Editing a nanobody against a VRR-NUC domain protein

We start with a nanobody of 126 residues, sitting against a VRR-NUC domain-containing protein from Actinomycetes. Its CDR3 loop supplies most of the interface, lying across a strand and neighbouring helices, with CDR1 at one side. The structures and binding outcomes are all computed, so take them as plausible estimates that no experiment has checked.

The target: MRERDLESQLVTAVKNAGGIAPKWTSPGLDGVPDRIILLPGGLIAFVELKAPGQTPRPLQHHRLHQLQTLGFTATWINHPNQIPTLLNQLLESGH

The starting design: QVQLVESGGGSVQAGGSLRLSCAASGNTDYIDTMGWFRQAPGKEREGVAALFTNNGRTYYADSVKGRFTVSLDNAKNTVYLQMNSLKPEDTALYYCAASEGNLVLTPDGRDLMHYWGQGTQVTVSA

A model of the two together, with the target as the first chain:
């Protein structure tokens, strides 16, 4: 399974949950997470996507940590079974 | 890479106490959640307790609230699980887990954990 396949599954799952998951493009800030998850009720999460067995690069790790320190939900995933759990936890948290 | 090493497991009679430790080593700067899961024979691995390393918020499974306490020593990158008033039902292989994400709000958050220890056995006899 490629990262692109995982990304497509995430986008579809977010859409099915009533949200959108736009790609985050940031020319002025390197290493930002791939996708922003936006769900009804003002819920937001930042998600870096990796192929199975891969982990974020150091700058990507730093960006996830910065977002968490600011109080945002941020994580990385590398397997499709993480998608339902991620969305359920986000919906339950109200964040 | 992050390595997690558990210690402190053992055998105790019901009503007793144990303290588990989990030392994290490697590239630990980006760990935001650390916690404990357990797996009894024939059951799925379930969440026991967790904490966010940046603000100290904690979460407990209903079955252990009031009996177990999770805590963190940031200087040692070590998370602890103090287990009091132990019951035979607490018998399980206990795993330390860590995530570089900050979504650990339910007992079944195991799918969101990025790193796992090898486990330490806790046995509570009647």
């Amino acid at each position: 399974m490629r990262e692109r396949d995982l990304e497509s599954q995430l986008v579809t799952a977010v859409k099915n949950a009533g949200g959108i998951a736009p790609k985050w493009t940031s020319p002025g800030l390197d290493g930002v997470p791939d996708r922003i998850i936006l769900l009804p009720g003002g819920l937001i999460a930042f998600v870096e996507l990796k192929a199975p067995g891969q982990t974020p690069r150091p700058l990507q790790h730093h960006r996830l940590h910065q977002l968490q320190t600011l109080g945002f939900t941020a994580t990385w995933i590398n397997h499709p079974n993480q998608i339902p759990t991620l969305l359920n936890q986000l919906l339950e948290s109200g964040h | 890479q992050v390595q997690l090493v558990e210690s402190g497991g053992g055998s105790v009679q019901a009503g007793g106490s144990l303290r588990l430790s989990c030392a994290a080593s490697g590239n630990t700067d980006y760990i935001d959640t650390m916690g404990w899961f357990r797996q009894a024979p024939g059951k799925e691995r379930e969440g026991v307790a967790a904490l966010f390393t940046n603000n100290g918020r904690t979460y407990y499974a209903d079955s252990v609230k009031g009996r177990f306490t999770v805590s963190l020593d940031n200087a040692k990158n070590t998370v602890y699980l103090q287990m009091n008033s132990l019951k035979p039902e607490d018998t399980a292989l206990y795993y330390c887990a860590a995530s570089e994400g900050n979504l650990v709000l339910t007992p079944d958050g195991r799918d969101l954990m990025h790193y796992w220890g090898q486990g330490t056995q806790v046995t509570v006899s009647a």

Numbering runs sequentially along each chain, with no antibody scheme. The binder's Y30 and D32 meet the target helix running through H61 and Q68. Binder E100, N102 and H114 hydrogen-bond to the target's F72 to W76 stretch, while binder L103 and L112 rest against the target helix carrying L86 and Q89. This design is our first lead, and each round edits the current lead.

Round 1. Next to the current lead, the V104D variant is predicted to bind the target far worse. V104, in CDR3, hydrogen-bonds through its backbone to target Q89. With aspartate, the model cannot place the binder reliably. Aspartate has the same backbone groups, so that contact alone doesn't explain the result. We keep valine.

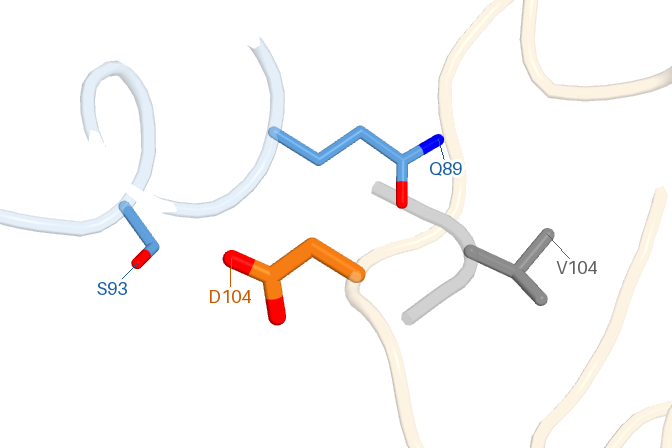
V104D beside target Q89 and S93, with the old side chain gray, the new one orange and target residues blue. Throughout, dashed lines are the polar contacts of just the one model drawn; some don't hold up in repeat predictions, and the text doesn't count them.

Round 2. E100L is worth a look, because it greatly impairs predicted binding. This CDR3 glutamate lies against target H61, hydrogen-bonds to target W76 and reaches target Q68 through its backbone. The leucine variant finds no dependable placement. Leucine's side chain cannot accept a hydrogen bond, which may be what this spot requires.

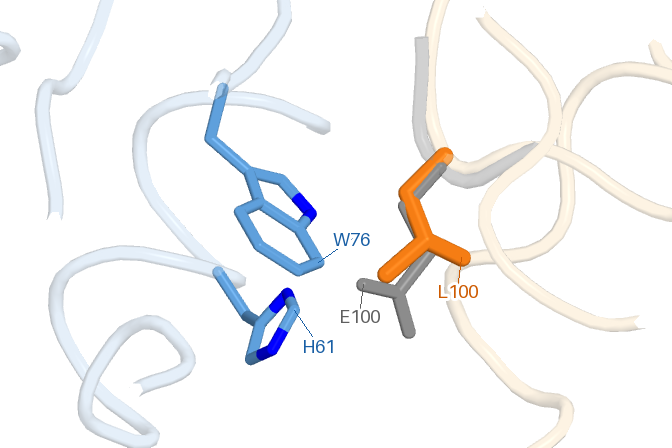
E100L with target H61 and W76.

Round 3. The variant carrying L103Y, T106L, D111Y and H114Y shows much poorer predicted binding. In the lead's CDR3, L103 nestles against target T73, L86 and Q89, while T106, D111 and H114 hydrogen-bond to target Q89, T85 and W76 respectively. No credible complex emerges afterwards. Four larger side chains may overcrowd the surface, but we cannot single one out.

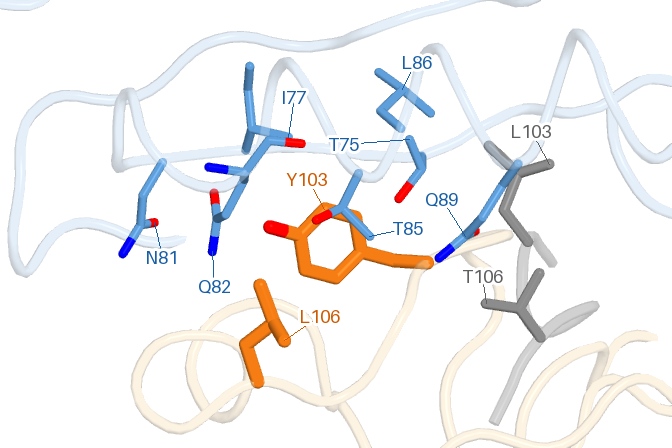
L103Y and T106L among target residues including T75, T85, L86 and Q89.

Round 4. If the binder is given Y30N, it is expected to bind the target worse. The CDR1 tyrosine spreads over three target histidines, H61, H62 and H65, whereas asparagine reaches only H61. Binder D32 gains a hydrogen bond to target H65, apparently too little to replace a broad aromatic face. Tyrosine stays.

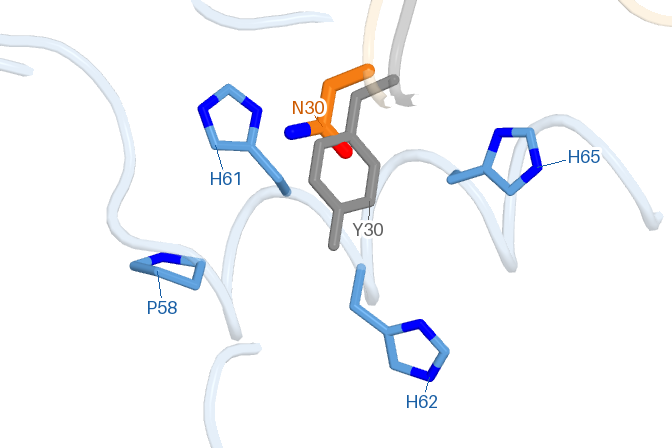
Y30N with target P58, H61, H62 and H65.

Round 5. Predicted affinity after E100T, G101F and L112Q: sharply reduced. These CDR3 edits shorten the glutamate that bonds to target W76, put a ring where glycine skims target Q68, A74 and T75, and make polar a leucine that leans on target T85, L86 and Q89. The binder's position becomes uncertain, and any of the three could be responsible.

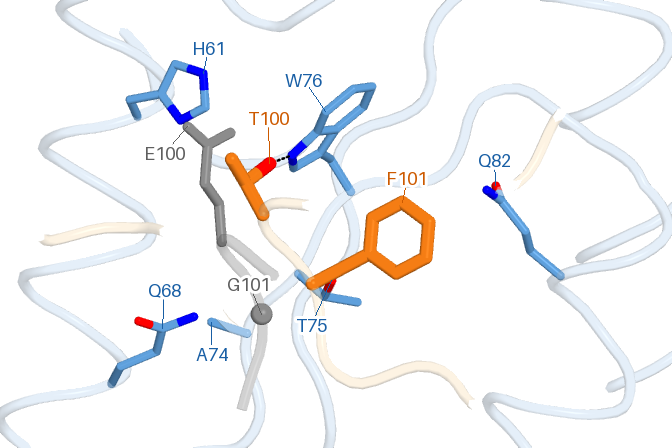
E100T and G101F near target residues including H61, Q68, T75 and W76.

Round 6. Modeling suggests that, upon E100D, the binder loses affinity for the target. Aspartate preserves the glutamate's contacts, adds a hydrogen bond to target H61 and presses against target W76, while binder N102 slips off target T73. Those changes don't readily explain the loss. Perhaps the shorter acid has to pull the loop out of position to reach its partners.

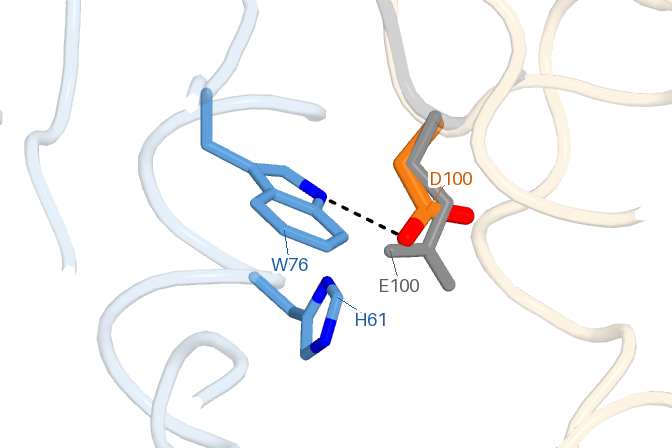
E100D with target H61 and W76.

Round 7. Next to the current lead, the E100K variant is predicted to bind far worse. Lysine reverses the charge beside target H61 and W76, and no trustworthy arrangement results. Of the single edits here, only aspartate keeps the binder docked, suggesting a need for an acidic hydrogen-bond acceptor. The starting design is still the lead.

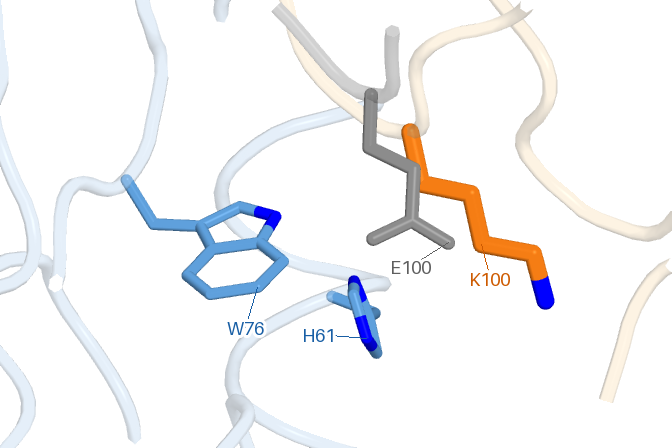
E100K with target H61 and W76.

Round 8. D32G is worth a look, because it improves predicted binding. The CDR1 aspartate sits against target Q68, which glycine only grazes. Less contact does better here, possibly because removing the side chain relieves crowding or avoids partly burying a charge. This variant becomes the current lead.

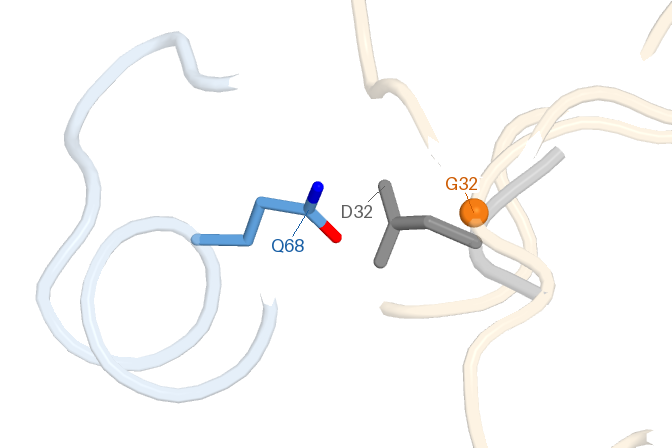
D32G with target Q68.

Round 9. The N102T variant shows much poorer binding in the model. This CDR3 asparagine hydrogen-bonds to the backbone of target F72 and A74, and its own backbone also pairs with A74. Threonine keeps the contact with target Q68 but loses all those bonds. Its short, branched side chain probably cannot match the amide's fit to the strand edge. N102 stays.

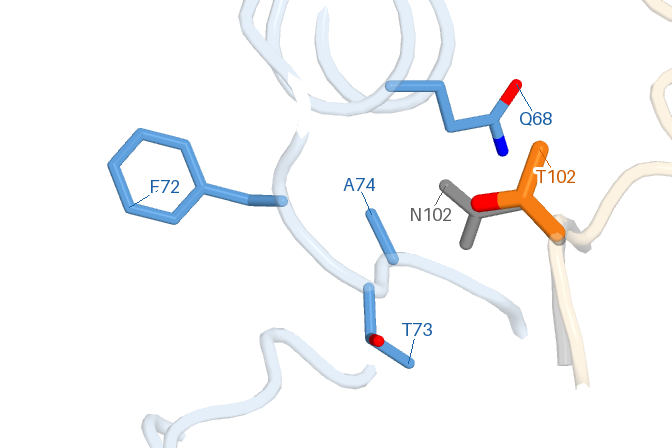
N102T with target Q68, F72, T73 and A74.

Round 10. If the binder is given Y30W, F52G, N54R and G109S, it is expected to bind better. In CDR2, N54 only brushes target Q68, whereas the long arginine lies along target H65 and Q68 and hydrogen-bonds to both. W30 retains only H61 of the three target histidines, and binder E100 shifts its packing from target H61 to W76. Position 52 stays clear of the target, and position 109 remains marginal. Arginine is the tempting explanation, but it isn't tested alone. All four edits join the lead.

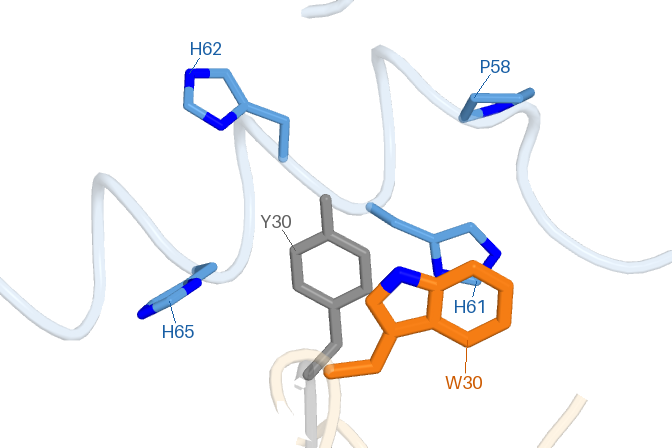
Y30W with target P58, H61, H62 and H65.

Round 11. Predicted affinity after D29I: reduced. In CDR1, D29 makes a backbone hydrogen bond to target H65, which isoleucine hardly reaches. Binder W30 gains contact with target H62 and H65, but binder R54 and E100 lose their bonds to target H65 and H61. Aspartate may help hold this polar network in place, and we keep it.

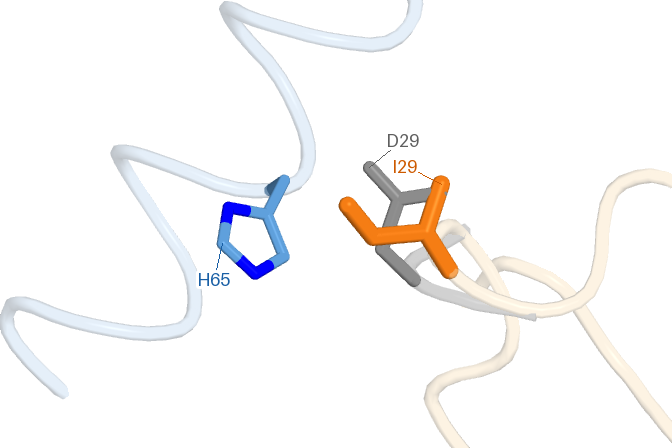
D29I with target H65.

Round 12. Modeling suggests that, upon T28I, V104D and R110A, the binder retains about the same affinity. None of these positions holds a lasting target contact in the lead. Afterwards D104 meets target S93, and binder L103 picks up target T75. So the aspartate from round 1 is tolerated in this setting, though the lead is unchanged.

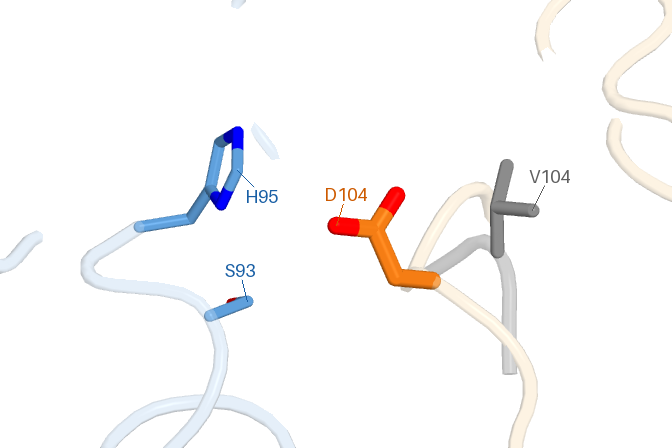
V104D with target S93 and H95.

Round 13. Next to the current lead, the variant with S99D, L103I and S109A is predicted to bind far worse. In CDR3, L103 fits against target T73, Q89 and L90, but isoleucine merely skims Q89. Positions 99 and 109 remain peripheral. Binder R54 loses its packing along target H65 and Q68, and a few new contacts elsewhere don't compensate. Isoleucine's earlier branch may fit badly, though the other edits could contribute.

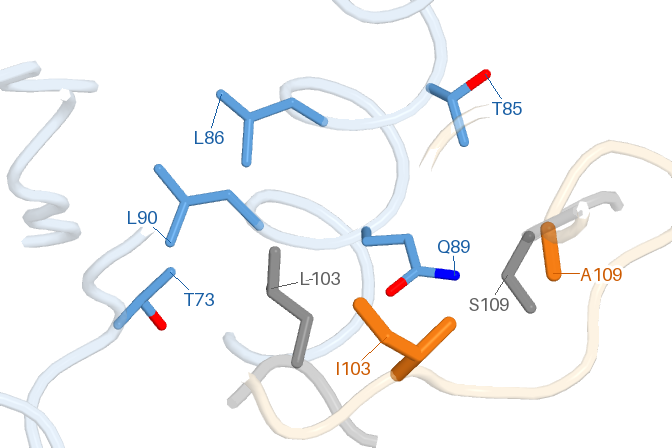
L103I and S109A with target T73, T85, L86, Q89 and L90.

Round 14. The combination of V104D, L105W and R110A is worth a look, because it improves predicted binding. Unlike the valine, D104 touches target S93 and makes a backbone hydrogen bond to target Q89. Binder S109 also bonds to Q89, and binder L103 gains target T75, although binder R54 loses its bond to target H65. Position 105 still only grazes Q89, and position 110 stays away. Comparison with round 12 points toward W105, perhaps through loop shape, but that round also included T28I. All three edits are carried forward.

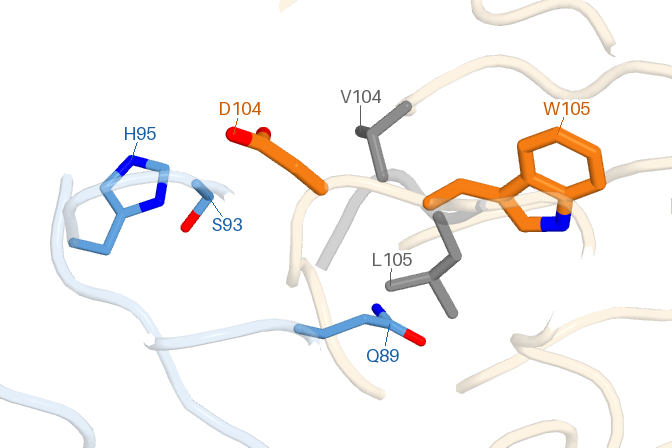
V104D and L105W with target Q89, S93 and H95.

Round 15. The variant with G101M, N102G, W105L and L112F shows much poorer predicted binding. Methionine gains contact with target T75 and L86, phenylalanine keeps the leucine's partners except target Q82, and position 105 remains marginal. Glycine, however, gives up everything N102 does at the target strand, and binder R54 and L103 lose packing too. Round 9 makes the missing asparagine a likely culprit, without proving it.

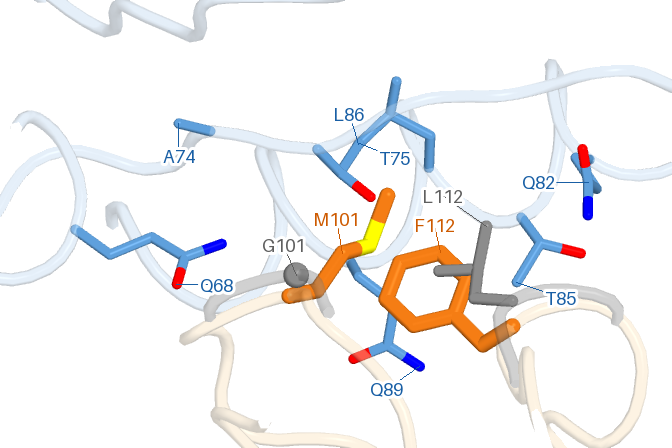
L112F and G101M near target residues including T75, Q82, T85, L86 and Q89.

Round 16. If the binder is given S109P, it is expected to bind worse. This CDR3 serine hydrogen-bonds to target Q89, while proline just brushes target T85 and Q89. Proline has no hydroxyl and restricts the backbone, and either could matter. Serine stays.

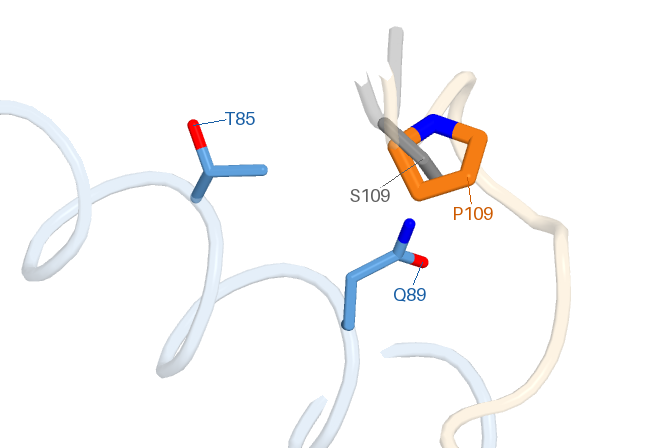
S109P with target T85 and Q89.

Round 17. Predicted affinity after R54N, L103N and D111E: greatly reduced. These edits shorten the arginine lying along target H65 and Q68, put an amide against target L86 and L90, and lengthen the acid bonded to target T85. The model no longer settles on a complex, so we cannot divide the blame.

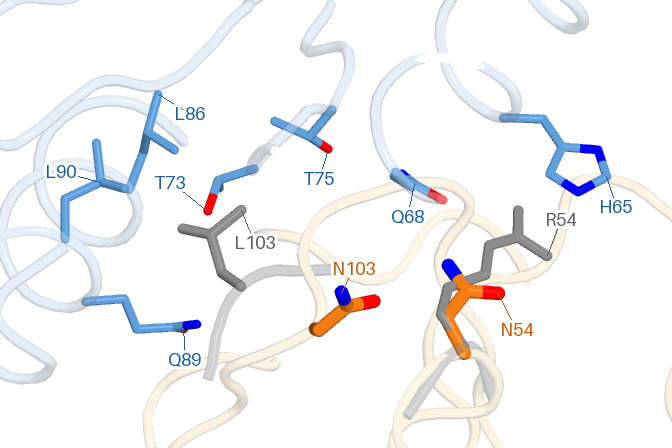
L103N and R54N laid onto the earlier design's pose, with target residues including H65, Q68, L86 and L90.

The best design is therefore the lead from round 14, carrying Y30W, D32G, F52G, N54R, V104D, L105W, G109S and R110A. Its interface is confidently modeled, and it is predicted to bind far better than the start.

The final design: QVQLVESGGGSVQAGGSLRLSCAASGNTDWIGTMGWFRQAPGKEREGVAALGTRNGRTYYADSVKGRFTVSLDNAKNTVYLQMNSLKPEDTALYYCAASEGNLDWTPDSADLMHYWGQGTQVTVSA

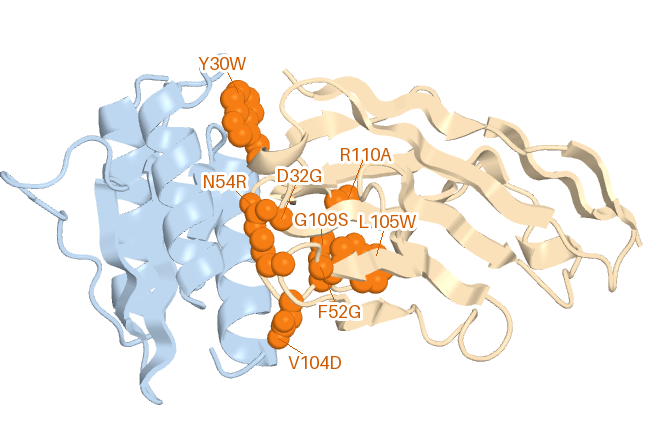
The final complex, with the target pale blue, the binder pale orange and side chains that differ from the start as orange spheres.

So what does this target want from a binder? The predictions most clearly favor glutamate at 100, bonding to target H61 and W76, and asparagine at 102, reading the target backbone at F72 and A74. Around target L86, they favor leucines at 103 and 112, with D111 and H114 bonding to target T85 and W76, though these four change only in combinations.

Along the target's histidine-rich helix, the predictions favor aspartate at 29, an aromatic ring at 30, glycine at 32 and, less certainly, arginine at 54. Near target Q89 they favor serine over proline at 109, while aspartate at 104 depends on its surroundings. They argue against hydrophobic, positive or shorter residues at 100, replacing the amide at 102, proline at 109, and loading the central CDR3 contacts with several bulky side chains at once.